# Reading a minibinder interface on an Rrf2 family regulator

The target is an Rrf2 family transcriptional regulator from Eubacteriales, possibly a single domain of it: MHITLESDYAVRIVVYLAKWGCRCDANTIAQNTGVTLRFALKILRNLVSGGMVRSFKGTQGGYELNRSPEDITLRDILELVEGKYVFSRCLESGDCTRPENTCCKVQRVFSDISKTVQEKLAAVTIADLL

The starting design is an 84-residue minibinder: GVEAEVAAARELLEERRREFYEKMRERAERGELSAEELADRVERFEIRAKWHSEMIDSAERKGEEYAERVRRLISRIGDRHIAQ

The two are predicted to dock like this:
């Protein structure tokens, strides 16, 4: 599993919104999370598309959390930002370099490690980080 | 203990609810909010208040430190609602 810079920033943004509790414009979010405005907007678009954040238009617009901090896990955030799974080719079900009817010990080890990491990420809510 | 922090958080949440509605009534009387804007603000506030209530309930299980953090969160967010 990969924890990218984008995932780190996404967690920062979600924690900030949970602590802020109101509509917050992207500039304020970026300034208070140490993320460039452009990068924050990219991440916010993913979070809105996934229903975790709601956007509001107009001069009084902005962003706010759309799910309870107790209902958002680190796993949820990473999946929204990085897609369904992490970057490791061995952790994807489509490891196309191996024969279809063989299960190698290497893949089983990586699968077990990935499962453990996924479980740990799912055990941490945003509420736990406040 | 945890019972004291939970009770304080519940009381604070209700105080913040009263303050929010007073602020909304005042703004509506001054003509600063349309009926649609008022309904939207109330809806978003009540959704968040429900989340805070659920977090307070969880604090009975999660302990005093968690309860204290929840109370502080409610306090800070409430201050922002009053200022806005």

The target site includes A18 to R23, strand residues R54 and F56, the stretch from E64 to E70, and the C-terminal region from T125 to L130. The binder meets it with helix 2, carrying positions 40 to 62, and helix 3, carrying positions 66 to 81.

All structures and binding effects described here are computed predictions rather than measurements. Mutations are always in the binder, and each mutant is compared with the parent sequence, the best design up to that point.

## 1. R48Y, L73F and R80I

What happens when helix 2 takes R48Y and helix 3 takes L73F and R80I?

Prediction: The combination is computed to be strongly unfavorable. Y48 keeps the hydrogen bond to the target's G21 backbone, but neither it nor binder R44 now forms a salt bridge with target E64. F73 extends its packing from target K19 to A18 and L130, while I80 cannot make arginine's hydrogen bonds to the K19 and W20 backbone. The polar losses may outweigh the added packing, though no single mutation can be blamed.

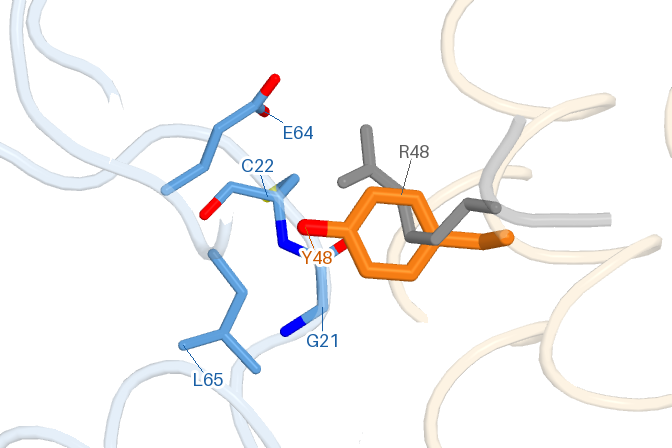
R48Y near target G21, C22, E64 and L65, with the old side chain gray, the new one orange and target residues blue. Here and below, any dashes link polar atoms that lie close in one sampled model; the discussion ignores those that don't recur across predictions.

## 2. R44Y, R48W and W51S

How does helix 2 respond to R44Y, R48W and W51S?

Prediction: This mutant is far less likely to bind, by the model, which cannot place it reliably. Both arginines paired with target E64, and W51 lay along target L65 to P69. Aromatic rings offer no positive charge and serine covers little surface, so either loss could contribute.

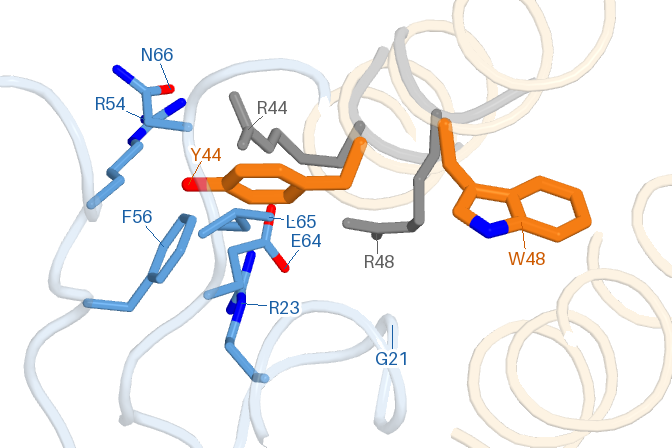
R44Y and R48W laid onto the parent's pose, near target G21, R54, F56 and E64.

## 3. D40E, R44L and R80Q

What follows from D40E and R44L on helix 2, with R80Q on helix 3?

Prediction: Together they are predicted to impair binding. E40 preserves the salt bridge to target R23, and Q80 still hydrogen-bonds to target backbone, now at K19 and G21. L44 only grazes the target, and E64 loses its salt bridges to binder positions 44 and 48. Leaving that carboxylate unpaired is a plausible cost.

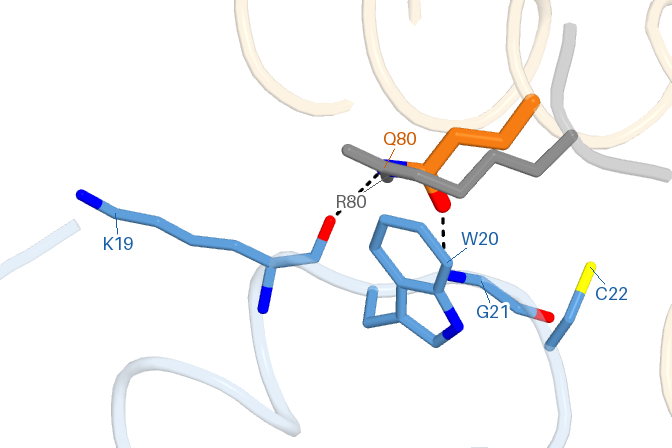
R80Q beside target K19, W20, G21 and C22.

## 4. I77V

Does removing one carbon from helix 3, through I77V, matter?

Prediction: It is predicted to improve binding. Isoleucine rested against target W20 and G21, whereas valine touches only G21, and binder H81 gains a hydrogen bond to the G21 backbone. The smaller side chain may let the helix settle more comfortably against this turn. I77V enters the parent sequence.

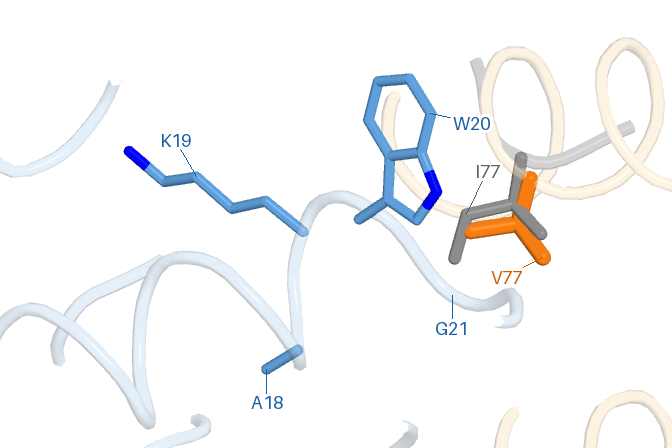
I77V beside target A18, K19, W20 and G21.

## 5. L73I

Can leucine's isomer take its place on helix 3, in L73I?

Prediction: The swap is predicted to be highly deleterious. L73 packs against target K19, but I73 contacts L130 instead. Binder H81 loses its hydrogen bond to target G21, while binder E54 and M55 gain contacts with target S68 and L130. Branching closer to the backbone probably changes how the helix sits.

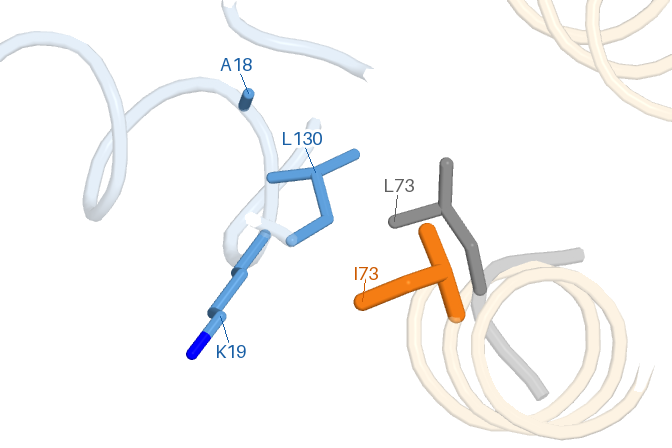
L73I among target A18, K19 and L130.

## 6. R48Q

What does R48Q, a neutral polar substitution on helix 2, do by itself?

Prediction: The model rates this mutant much less likely to bind and finds no dependable placement. In the parent sequence, R48 pairs with target E64 and hydrogen-bonds to the G21 and L65 backbone. Glutamine is shorter and uncharged, and this particular background apparently cannot absorb the change.

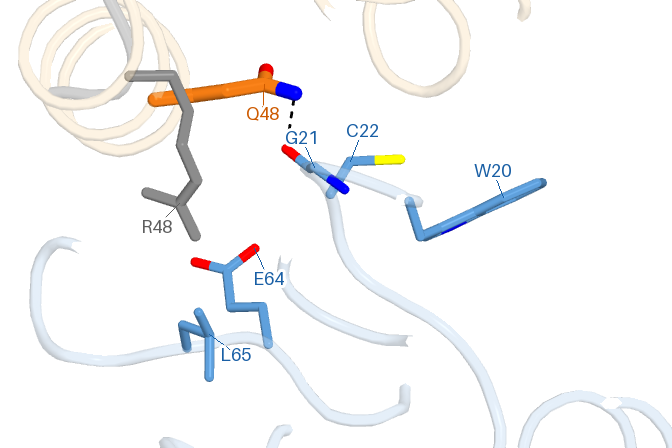
R48Q near target W20, G21, E64 and L65.

## 7. G78A

What comes of adding a methyl group to helix 3 with G78A?

Prediction: The mutation is predicted to be neutral. Neither residue makes a lasting contact with the target. Alanine generally suits helices better than glycine, but no advantage emerges here, and the parent sequence keeps G78.

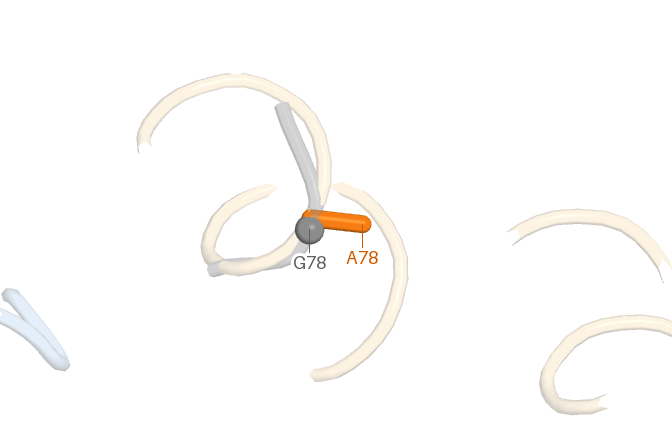
G78A, with no target residue close enough to draw.

## 8. W51Y, V77Y and H81N

How do W51Y on helix 2 and V77Y and H81N on helix 3 fare together?

Prediction: They are predicted to be severely damaging, and the arrangement of the complex becomes uncertain. Tyrosine offers less ring surface than tryptophan to target L65 through P69, yet is far bulkier than valine beside target G21. Asparagine may not reproduce H81's contacts with G21 and C22. These possibilities cannot be separated.

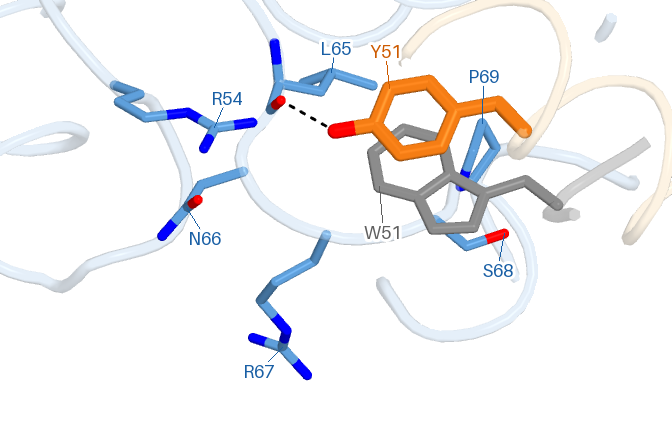
W51Y near target L65, N66, R67, S68 and P69.

## 9. M55I

What if the flexible methionine on helix 2 becomes branched, in M55I?

Prediction: A large impairment of binding is predicted. M55 packs against target E70, and I55 adds P69 and L130. However, binder Y66 trades its hydrogen bond to E70 for one to the target's A127 backbone, and binder H81 loses its bond to G21. The extra packing seems to come at the neighbors' expense.

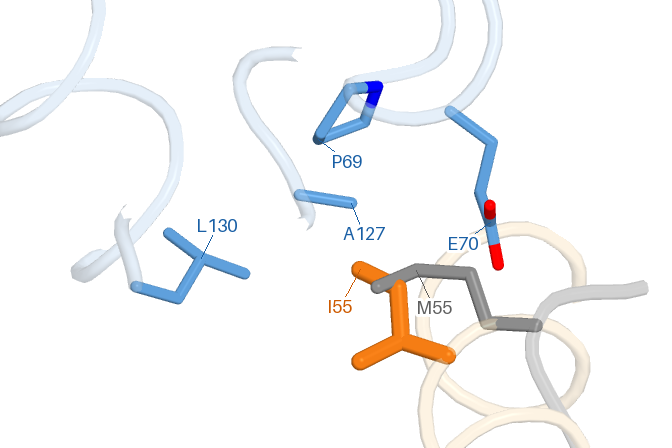
M55I among target P69, E70, A127 and L130.

## 10. R48I, E54R and V77I

What is the effect of R48I and E54R on helix 2, with V77I on helix 3?

Prediction: The set is computed to be very unfavorable, with no trustworthy binding position. I48 cannot make arginine's polar contacts with target G21, E64 and L65, and V77I undoes a predicted gain. Binder E54 only brushed target E70, so arginine there might seem complementary, but its own effect is hidden among the others.

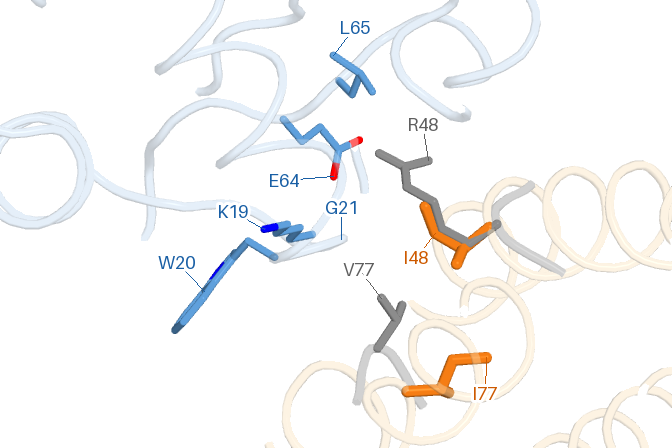
R48I and V77I laid onto the parent's pose, near target W20, G21, E64 and L65.

## 11. R48Q, E60A and E68R

What happens when R48Q is accompanied by E60A on helix 2 and E68R on helix 3?

Prediction: The combination is predicted to be advantageous. Q48 simply packs against target G21, giving up arginine's salt bridge and hydrogen bonds. Binder positions 60 and 68 have no steady target contact before or after, and binder E54 now lies near the like-charged target E70.

These contacts do not explain the gain. Since R48Q alone is predicted to be very damaging, one or both accompanying mutations must matter, perhaps through overall charge or helix stability. All three enter the parent sequence.

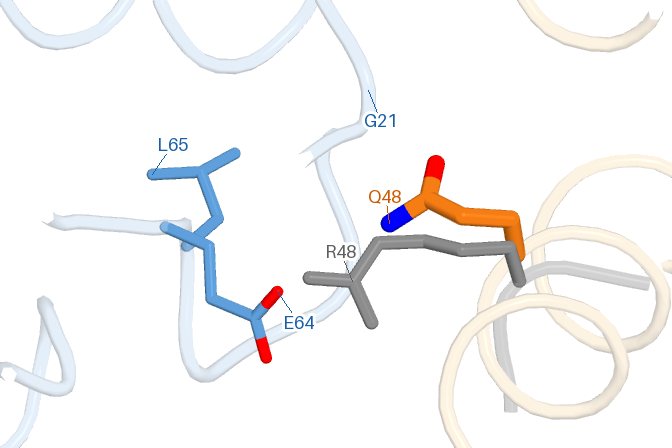
R48Q near target G21, E64 and L65.

## 12. Q48V, W51Y and S58A

Where do Q48V, W51Y and S58A, all on helix 2, leave the design?

Prediction: It is far less likely to bind, by the model, and cannot be positioned with confidence. Valine changes the shape facing target G21, tyrosine shrinks the ring against target L65 to P69, and alanine lacks the hydroxyl that bonded to target E70. Any of these could be responsible.

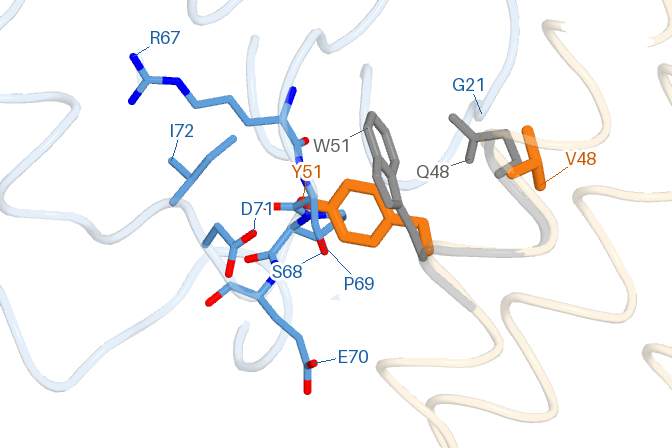
W51Y and Q48V laid onto the parent's pose, near target G21, R67, S68 and P69.

## 13. M55L

Can leucine stand in for methionine on helix 2, in M55L?

Prediction: M55L is predicted to be strongly deleterious. Its packing moves from target E70 and A127 to E70 and L130. Binder Q48, E54 and Q84 gain hydrogen bonds, but binder Y66 loses its bond to E70, as it does with M55I. This shared loss suggests that unbranched methionine fits without disturbing the tyrosine.

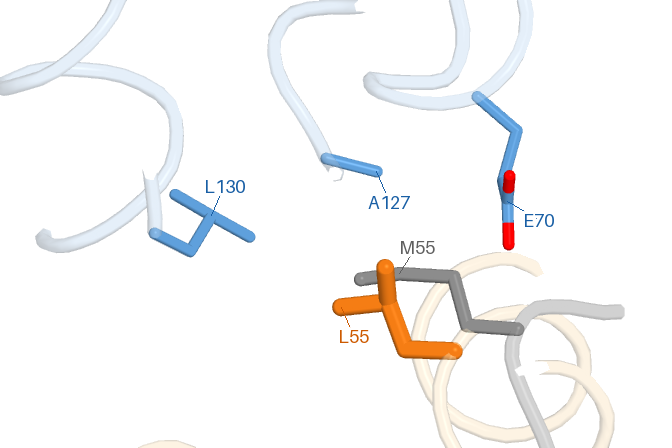
M55L among target E70, A127 and L130.

## 14. D40P, L73A and V77E

What do D40P on helix 2 and L73A and V77E on helix 3 bring?

Prediction: They are predicted to impair binding greatly, leaving no reliable model of the complex. Proline removes the charge that paired with target R23 and may distort the helix. Alanine offers little packing against target K19, and glutamate puts a charge where valine met target G21. Their separate costs are unknown.

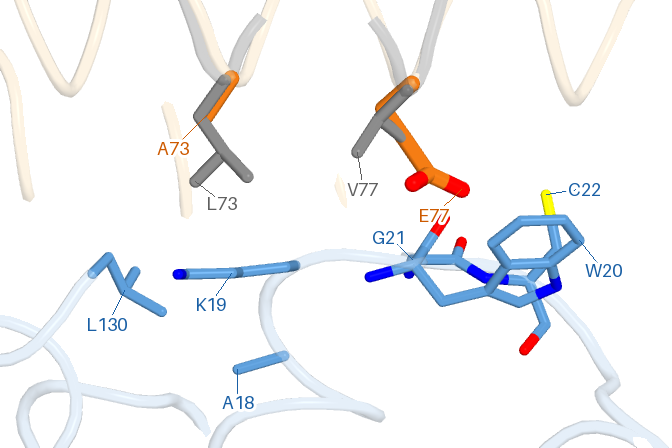
V77E and L73A laid onto the parent's pose, near target K19, W20, G21 and L130.

## 15. K62I

How does the interface respond to a hydrophobic residue on helix 2, in K62I?

Prediction: The change is computed to be highly unfavorable. K62 forms a salt bridge with target D128, whereas I62 makes no sustained contact. The binder shifts, its R44 parting from target E64 and its M55 from target A127. The lysine appears to help hold the whole helix in register.

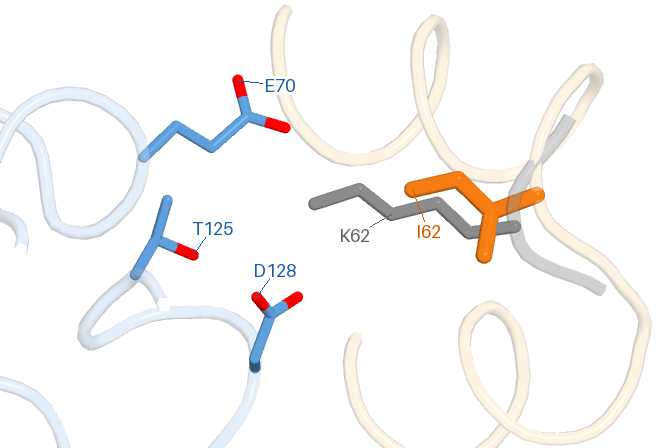
K62I near target E70, T125 and D128.

## 16. W51D

What results from putting a small acid in place of helix 2's tryptophan, in W51D?

Prediction: Binding is predicted to suffer greatly, and no convincing placement remains. The indole spans target L65 to P69, a surface that aspartate is too small and polar to cover. This lone mutation supports a need for broad packing, consistent with the mutants containing serine or tyrosine here.

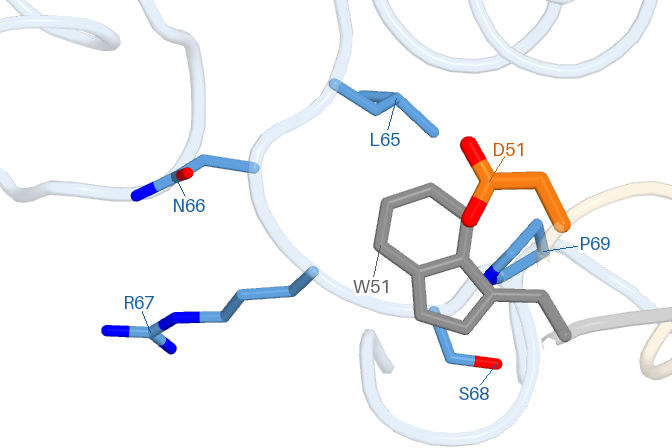
W51D laid onto the parent's pose, beside target L65 to P69.

## 17. K62A

And what of helix-friendly alanine on helix 2, in K62A?

Prediction: The mutation is predicted to be very damaging, with the binder's position left unresolved. Like isoleucine, alanine cannot pair with target D128. Similar outcomes from a bulky and a small replacement point to the loss of lysine's charge and reach.

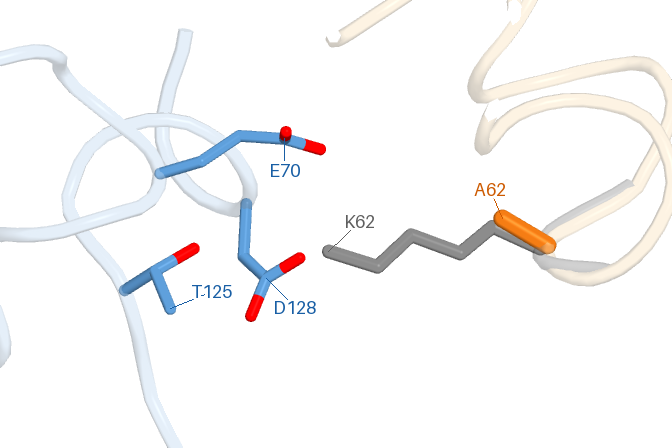
K62A laid onto the parent's pose, near target E70, T125 and D128.

## 18. S58I

What happens when S58I exchanges a hydroxyl for a branched hydrocarbon on helix 2?

Prediction: By the model, this mutant is much less likely to bind, and its placement is uncertain. S58 hydrogen-bonds to target E70. Isoleucine cannot, and may also crowd the carboxylate.

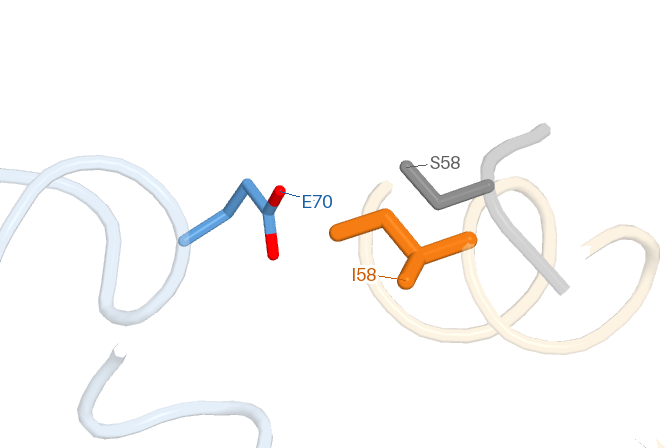
S58I beside target E70.

## What this target asks of a binder

The best design carries R48Q, E60A, E68R and I77V. It is predicted to be far more likely to bind than the starting design, with a confidently modelled interface.

Its sequence is: GVEAEVAAARELLEERRREFYEKMRERAERGELSAEELADRVERFEIQAKWHSEMIDSAARKGEEYARRVRRLISRVGDRHIAQ

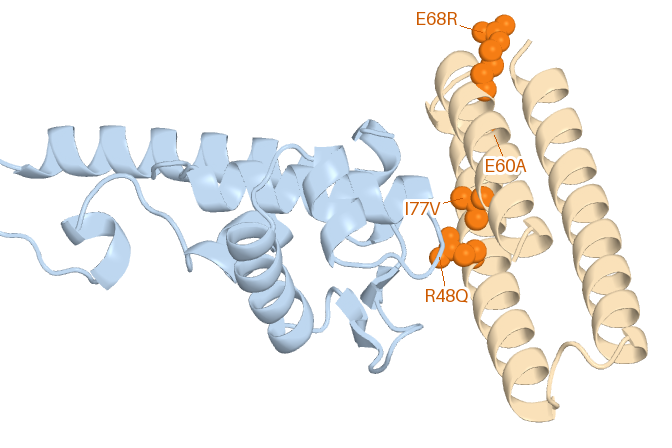
The whole final complex, with the target pale blue, the binder pale orange and side chains that differ from the start as orange spheres.

On helix 2, the predictions favor a broad aromatic, W51, over target L65 to P69, and flexible M55 against target E70 and A127. They favor small, polar S58 hydrogen-bonding to target E70, alongside binder Y66, and positively charged K62 reaching target D128. The salt bridges from binder D40 to target R23 and binder R44 to target E64 persist, though neither position is tested alone. Q48 is favored only in company with E60A and E68R.

On helix 3, the predictions favor leucine at 73 against target K19 and compact valine at 77 against target G21. Binder R80 and H81 supply hydrogen bonds to the target backbone from K19 to G21, and binder R69 to that of L130.

The predictions argue against shrinking W51, branching position 55, making 58 or 62 hydrophobic, or treating isoleucine as equivalent to L73. Added contacts are a poor guide when they displace existing polar pairs, and a mutation's predicted value can depend on residues with no steady contact with the target.